The starting design was a 72-residue minibinder that rested its first and third helices against the Restriction system protein Mrr-like N-terminal domain-containing protein from Bacillales. All structures and binding effects described here were computed, not measured.

Target sequence: MLKEKYSLNAETLNFITEFEKTVESGKVYTTQELVDLFEKSPFNKEQFDTYKKPKNNSIWYALKRSGNWTMLKRGVYQKK

Starting binder: HSELELLEAEVEEFEEMYKDEFRDFKRKKGVSKISADTLREFLRENRSELSDDDVAGIEVFIEVLEELEALQ

Co-folded model of the target and the binder:
Amino acid sequence: MLKEKYSLNAETLNFITEFEKTVESGKVYTTQELVDLFEKSPFNKEQFDTYKKPKNNSIWYALKRSGNWTMLKRGVYQKK
Amino acid sequence: HSELELLEAEVEEFEEMYKDEFRDFKRKKGVSKISADTLREFLRENRSELSDDDVAGIEVFIEVLEELEALQ
Repeated sequence: MLKEKYSLNAETLNFITEFEKTVESGKVYTTQELVDLFEKSPFNKEQFDTYKKPKNNSIWYALKRSGNWTMLKRGVYQKK
Repeated sequence: HSELELLEAEVEEFEEMYKDEFRDFKRKKGVSKISADTLREFLRENRSELSDDDVAGIEVFIEVLEELEALQ
């Protein structure tokens, strides 16, 4: 049986994939703003509250996997 | 913006995420910079100690490093 727990990377990618559909091309967000939005979304789970790794890492992963965002500088991303 | 500059910025971001692990690994291997090949070695040597999320993130970073190296 595979691991049952939610994956932070998987849930963050799900969040970004849905959120980006609502984001107009050219809009700019910081990594922290995206973390804050993720934490308010239904994709955030209580299981993640105990993680030591910052959610910023999972946001980066999700933005990179999506391919629909351009980094303008460290911590600042623009929707394509 | 050049593709090189964007890839370099992404490498800097990822290295900050894992700076302690990369510092220790660089010291162990005697290297000053993480390459795609050394990062694959890191995964191979440390797979059992890494979470699935860490492995997935590092695999994406290897792809970024390979793109950067192809431009150099």

From the first helix, the binder's Phe14 and Met17 lay against target Trp60, with Glu10 beside target Lys64 and Met71. From the third, Val60 packed among target Trp60, Tyr61, Lys64 and Arg65, while Asp53 hydrogen-bonded to the target's Ser7–Asn9 stretch. Each mutant was compared with the parent sequence, the best design up to that point. All replacements were in the binder.

## Glu10→Phe

Glu10 formed a salt bridge with target Lys64 and packed against it and Met71. With phenylalanine there, predicted binding was essentially unchanged, and the parent sequence stayed. The binder adopted a different pose, with the ring against target Trp60. Aromatic packing may have made up for the lost charge pair.

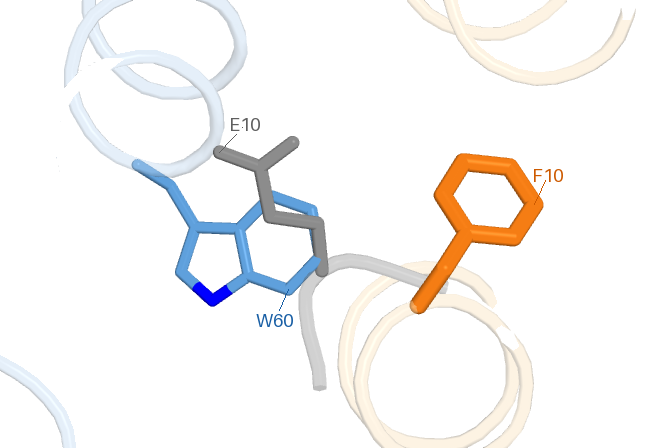
Glu10→Phe near target Trp60, with the old binder laid onto the new pose, the old side chain gray, the new one orange and target residues blue. These views use one predicted model apiece and draw its polar contacts as dashes; some don't hold up in repeat predictions, and the text doesn't count them.

## Asp52→Gly

Asp52, in the third helix, had no stable contact with the target. Removing its side chain had a neutral predicted effect, and the change was not kept. Glycine made no contact either, suggesting that the interface did not rely on this position.

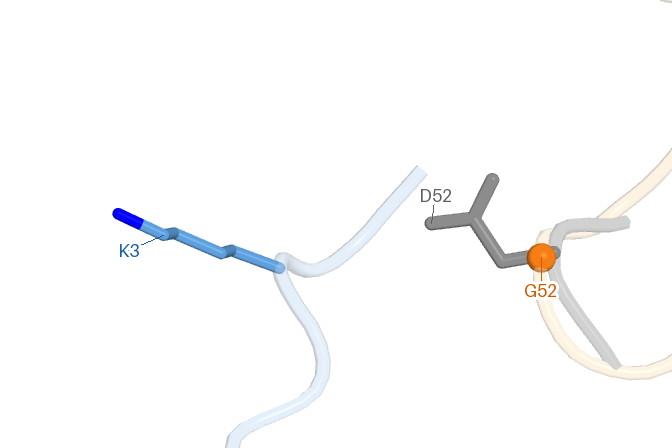
Asp52→Gly, shown with target Lys3.

## Leu6→Phe and Glu10→His

In the first helix, Leu6 only grazed target Met71, while Glu10 paired with target Lys64. Together these replacements were predicted to destabilize the complex severely, and both were dropped. No reliable pose emerged. Histidine would give up the negative charge, but so had phenylalanine, so charge alone is an unlikely explanation.

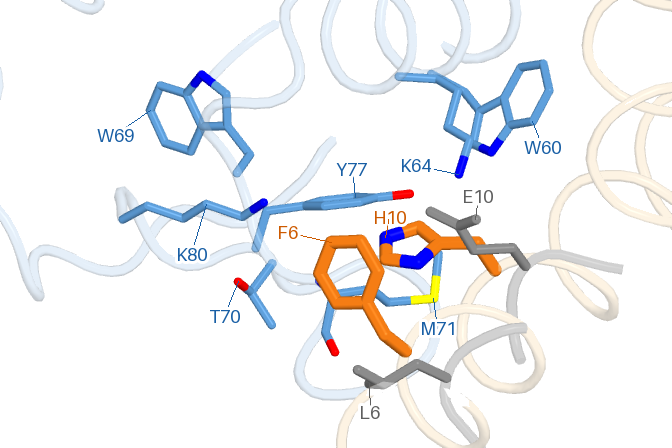
Leu6→Phe and Glu10→His laid onto the parent's pose, near target Trp60, Lys64, Met71 and Tyr77.

## Val60→Gln and Glu67→Gln

Val60 nestled against target Trp60, Tyr61, Lys64 and Arg65, whereas Glu67 had no steady partner. Predicted binding was weaker for this mutant, which was discarded. Its placement was uncertain. A polar amide may suit that largely aromatic patch less well than valine, though the two replacements were not separated.

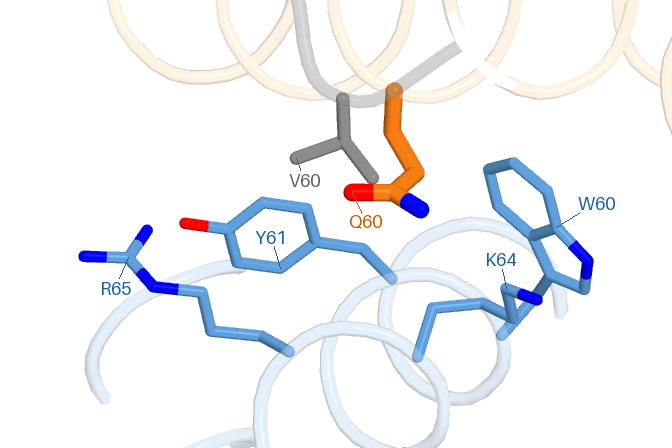
Val60→Gln among target Trp60, Tyr61, Lys64 and Arg65.

## Asp53→Ser and Phe61→Trp

Asp53 hydrogen-bonded to target Ser7 and the backbone of Leu8 and Asn9, and the binder's Phe61 brushed target Trp60. The modelled interface deteriorated, leaving the parent sequence in place. The mutant had no dependable pose. Serine may be too short for aspartate's bonds, but the bulkier tryptophan could also have contributed.

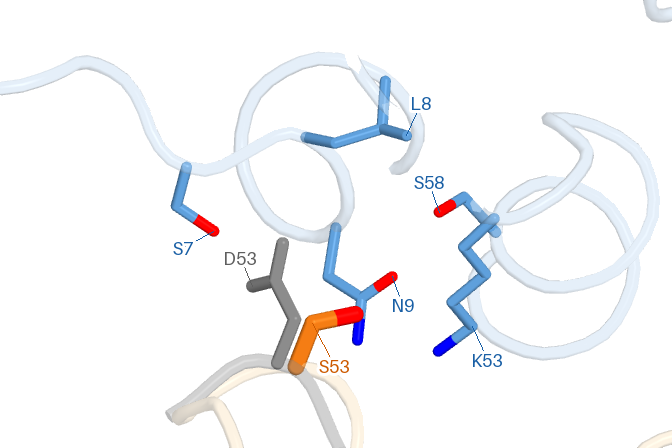
Asp53→Ser laid onto the parent's pose, beside target Ser7, Leu8 and Asn9.

## Asp52→Glu

This replacement lengthened a side chain that had no lasting target contact, while keeping its charge. Predicted binding held about level, so Asp52 remained. Even with the extra reach, glutamate found no partner.

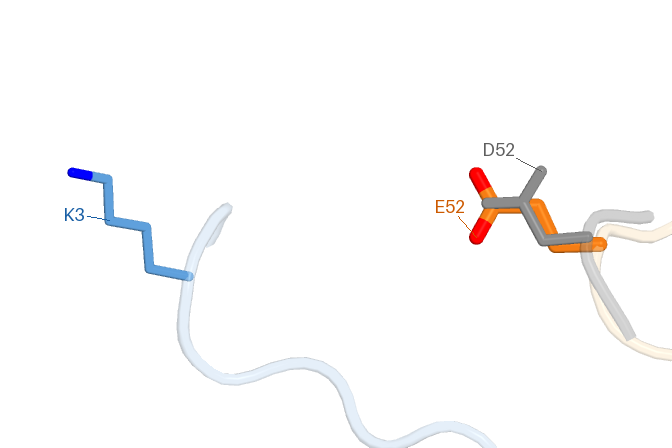
Asp52→Glu, shown with target Lys3.

## Ala56→Ile

Ala56, in the third helix, set its methyl group against target Tyr61. The predicted effect of isoleucine was negative, and it was not adopted. The binder could not be placed with confidence. Isoleucine branches right next to the backbone, which may be awkward this close to the tyrosine.

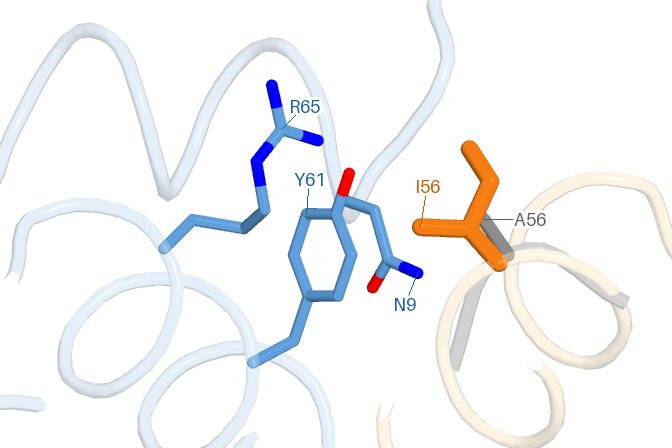
Ala56→Ile laid onto the parent's pose, near target Asn9, Tyr61 and Arg65.

## Glu13→Thr

Glu13, in the first helix, packed against target Met71 and hydrogen-bonded to Tyr77 and the backbone of Gly75. Threonine made little difference to predicted binding and was not retained. It merely skimmed target Arg74, so the lost bonds apparently contributed little, perhaps because water competes well for exposed polar groups.

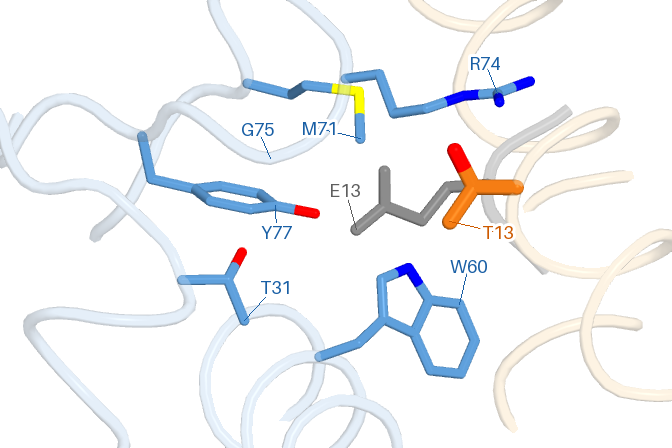
Glu13→Thr near target Met71, Arg74, Gly75 and Tyr77.

## Phe14→Lys and Ala56→Val

Phe14 leaned on target Trp60, and Ala56 on target Tyr61. This mutant's predicted binding was much weaker, and it was set aside. No trustworthy pose was found. Lysine would bring a positive charge to an already lysine-rich surface, and valine branches like isoleucine, so either could have been responsible.

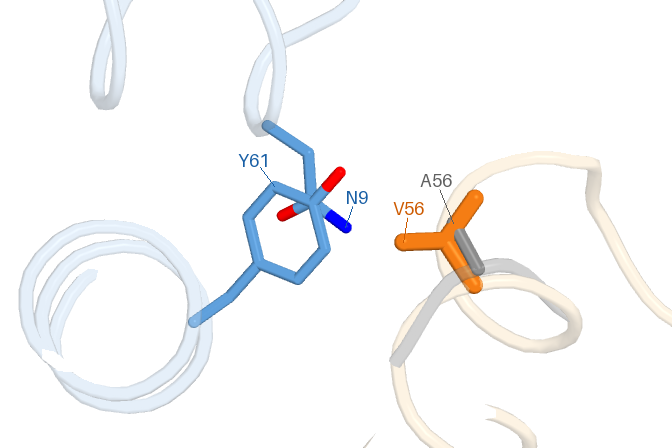
Ala56→Val laid onto the parent's pose, beside target Asn9 and Tyr61.

## Gly57→Ile

Gly57, in the third helix, made only glancing contact with target Asn9, Trp60 and Tyr61. With isoleucine, the modelled interface improved greatly, and this mutant became the parent sequence.

The new side chain packed against all of those residues and target Asn57. It probably filled a hollow that glycine had left empty, burying nonpolar surface against the aromatic rings. Replacing flexible glycine may also have steadied the helix. Meanwhile, target Lys53 switched its salt bridge from the binder's Asp54 to Glu21.

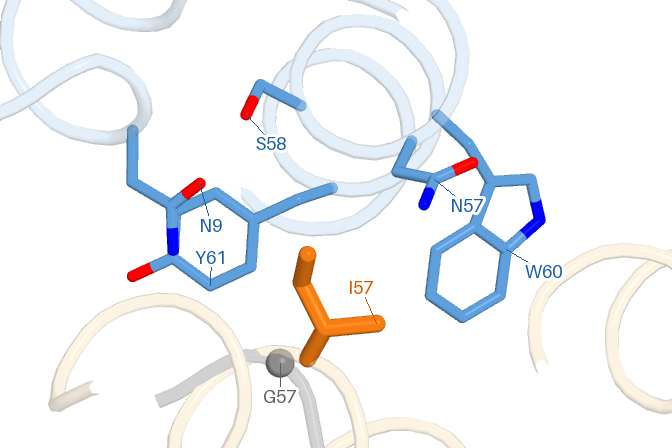
Gly57→Ile among target Asn9, Asn57, Trp60 and Tyr61.

## Phe14→Val

In the new parent sequence, Phe14 no longer touched the target consistently. Valine was predicted to stabilize the complex and was carried forward. It packed against target Trp60, and the binder's Glu13 regained a hydrogen bond to target Tyr77. The compact side chain may have let the first helix settle more comfortably alongside Ile57.

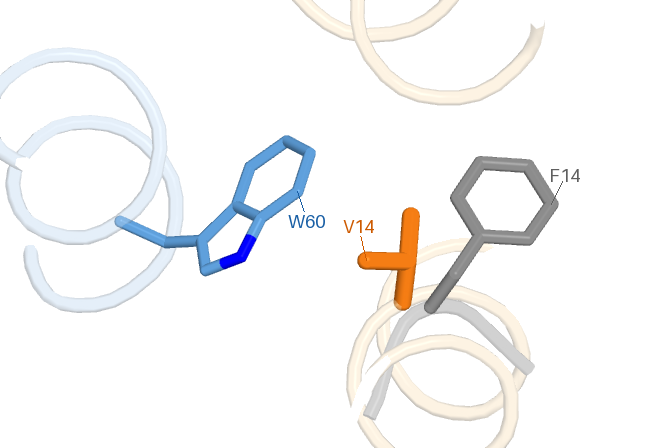
Phe14→Val beside target Trp60.

## Asp53→Ser

Asp53 now hydrogen-bonded to target Ser7 and Asn9, as well as the backbone of Leu8 and Asn9. Serine, this time on its own, made predicted binding much weaker, and aspartate stayed. The mutant lacked a reliable pose. A carboxylate can accept hydrogen bonds from neighboring backbone NH groups, an arrangement that a short, neutral hydroxyl probably could not reproduce.

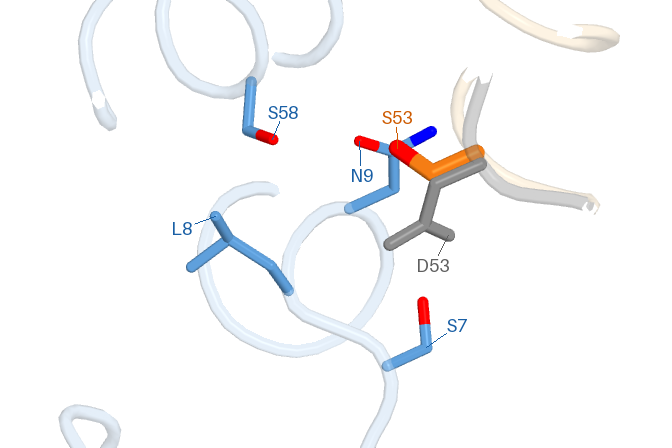
Asp53→Ser laid onto the parent's pose, near target Ser7, Leu8, Asn9 and Ser58.

## Asp53→Trp

The same aspartate, bonded to the target's Ser7–Asn9 stretch, was next exchanged for a large aromatic residue. The predicted effect was strongly negative, and the mutant was abandoned.

Tryptophan packed against target Leu8, Asn9, Lys53 and Asn57 and hydrogen-bonded to Asn9 and Ser58. However, the bonds to Ser7 and the Leu8 and Asn9 backbone were gone, and the binder's Val64 lost its contact with target Trp60. Broader contact apparently could not replace the carboxylate's precise fit.

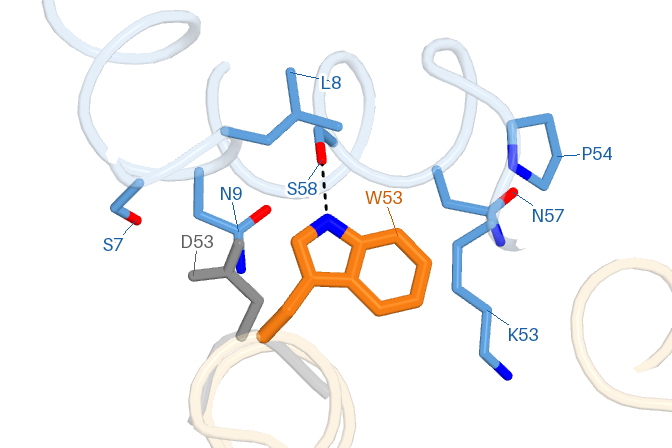
Asp53→Trp near target Ser7, Leu8, Asn9, Lys53, Asn57 and Ser58.

## Ile57→Val

Ile57 occupied the space between target Asn9, Asn57, Trp60 and Tyr61. Trimming it by one carbon was predicted to destabilize the complex, so isoleucine was kept. Valine still met the aromatic rings but no longer packed against either asparagine, suggesting that the hollow needed isoleucine's full length.

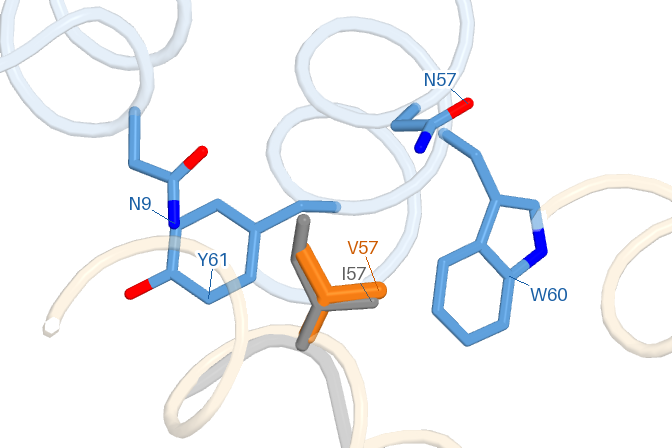
Ile57→Val with target Asn9, Asn57, Trp60 and Tyr61.

## Val14→Met and Asp54→Trp

Val14 packed against target Trp60, and in this parent sequence Asp54 again formed a salt bridge with target Lys53. The modelled interface deteriorated sharply, and neither replacement was kept.

Methionine still touched target Trp60, but the new tryptophan found no steady partner. The binder's Glu12 gained a salt bridge to target Arg74, and Phe61 packed on target Trp60. Against that, Glu13 lost target Tyr77, Asp53 lost its bond to the target Asn9 backbone, and Ile57 lost target Asn57. The added bulk may have disturbed how both helices sat, though neither replacement can be singled out.

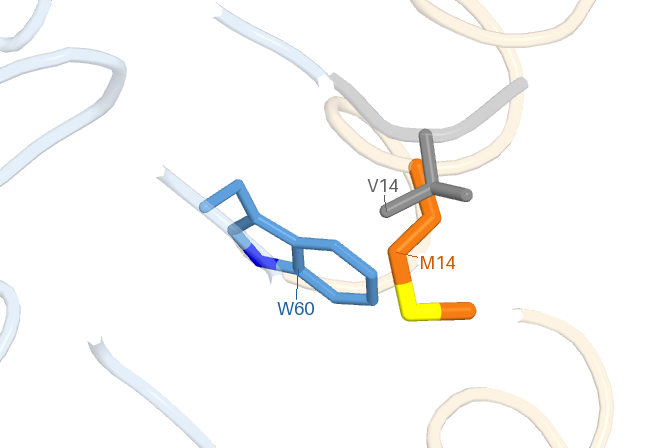
Val14→Met beside target Trp60.

## Lys33→Arg and Ala56→Gln

Lys33 lay in a loop with no stable target contact, and Ala56 rested against target Tyr61. Predicted binding was stronger with this pair, which went forward as the parent sequence.

Arg33 likewise had no steady partner, while Gln56 kept the tyrosine contact and added a hydrogen bond to target Asn9. Unbranched near the backbone and polar at its tip, glutamine plausibly fits where isoleucine had fared poorly. Neither replacement was tested alone, so that explanation remains an inference.

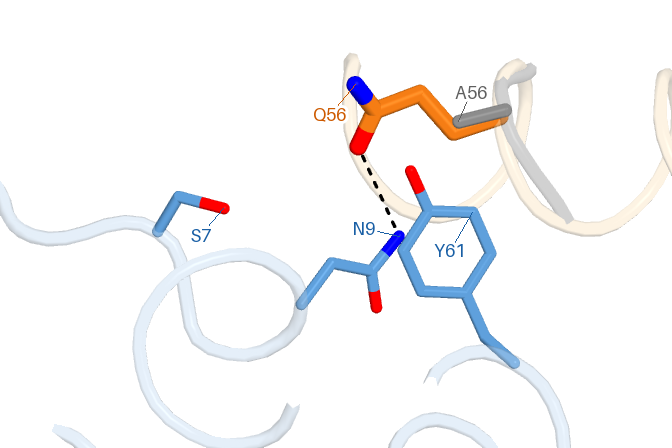
Ala56→Gln near target Ser7, Asn9 and Tyr61.

## Glu10→Asp and Ile57→Ala

Glu10 now hydrogen-bonded to target Trp60 besides contacting Lys64 and Met71, and Ile57 filled its hollow beside target Trp60 and Tyr61. Shortening both had a large negative predicted effect, and the parent sequence stood.

Aspartate preserved the hydrogen bond and salt bridge but lost target Met71. Alanine scarcely reached the hollow's walls, the pose shifted, and the binder's Val64 came off target Trp60. Given the valine result, emptying position 57 probably explains part of the loss.

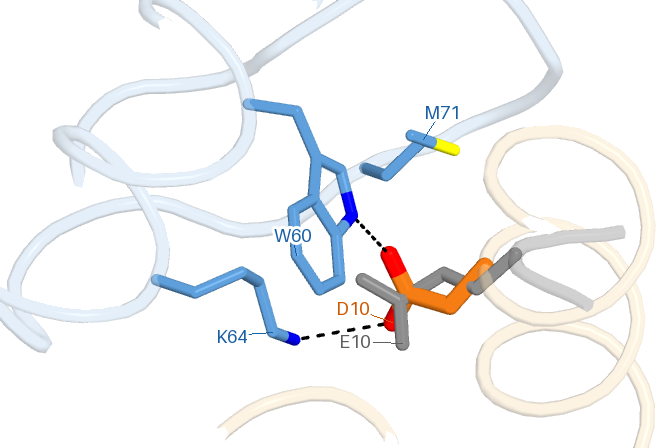
Glu10→Asp with target Trp60, Lys64 and Met71.

## Glu67→Ala

Glu67, late in the third helix, had no persistent target contact. Alanine left predicted binding much as it was and was not taken up. It made no contact either, and although Asp53 lost its bond to the target Asn9 backbone, that carried no evident cost.

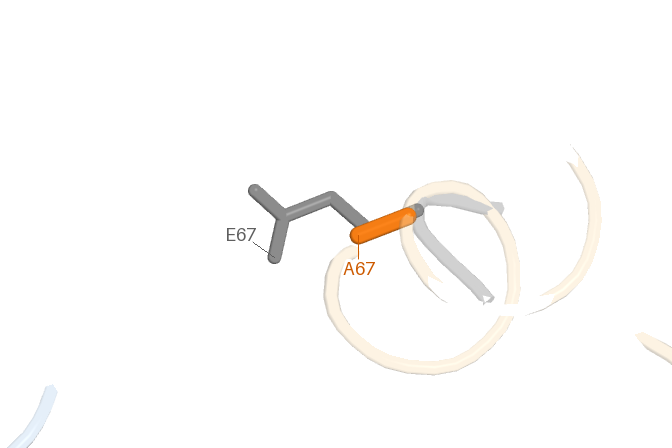
Glu67→Ala, with no target residue close enough to be drawn.

## His1→Ser

His1, at the binder's N-terminus, lightly touched target Leu72. The predicted effect of serine was negligible, so histidine stayed. Serine had no steady contact, suggesting that this tip of the chain contributed little.

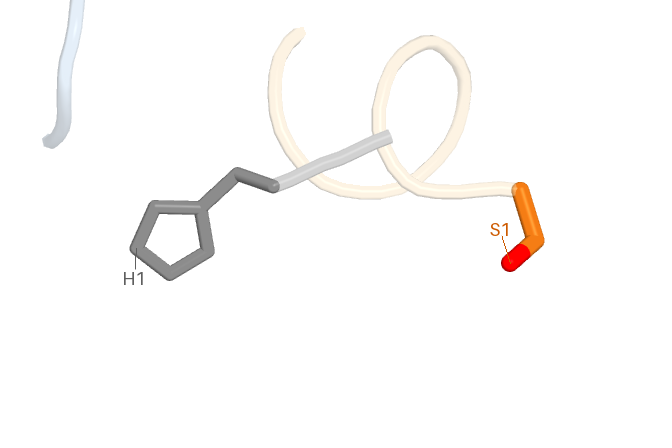
His1→Ser, with the old binder laid onto the new pose and no target residue close enough to be drawn.

## What the target wants

The best design carried Phe14→Val, Lys33→Arg, Ala56→Gln and Gly57→Ile. Its predicted binding was much stronger than the starting design's, and its interface was modelled with confidence.

Final binder: HSELELLEAEVEEVEEMYKDEFRDFKRKKGVSRISADTLREFLRENRSELSDDDVQIIEVFIEVLEELEALQ

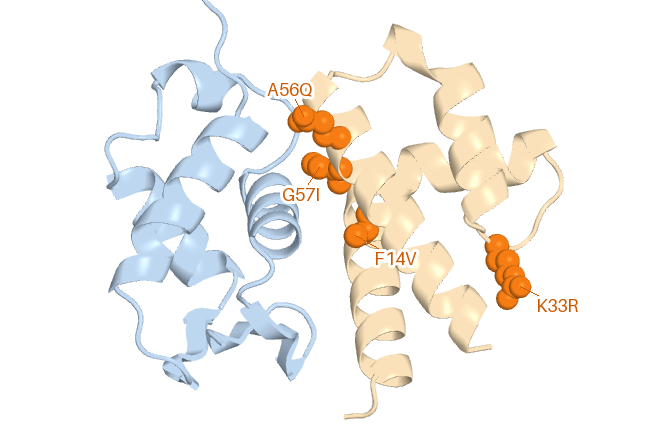
The final complex, with the target pale blue, the binder pale orange and side chains that differ from the start as orange spheres.

The predictions favor nonpolar side chains fitted closely around target Trp60 and Tyr61. Binder position 57 did best with isoleucine, long enough to reach target Asn9 and Asn57 too. Compact valine suited position 14, with Met17, Val60 and Val64 completing the packing on target Trp60.

Beside that patch, they favor aspartate at binder position 53 for its hydrogen bonds to the target's Ser7–Asn9 stretch. Glutamine at 56 appears to suit target Asn9 and Tyr61, although it arrived together with Arg33. Glu10 and Glu21 paired with target Lys64 and Lys53, respectively, but position 10 had tolerated phenylalanine in the starting design. Positions 1, 13, 52 and 67 were indifferent to the replacements tried.

The predictions argue against shrinking Ile57, exchanging Asp53 for serine or tryptophan, or putting isoleucine at 56. With less certainty, because the evidence came from paired replacements, they also disfavor valine at 56, glutamine at 60, lysine or methionine at 14, and tryptophan at 54.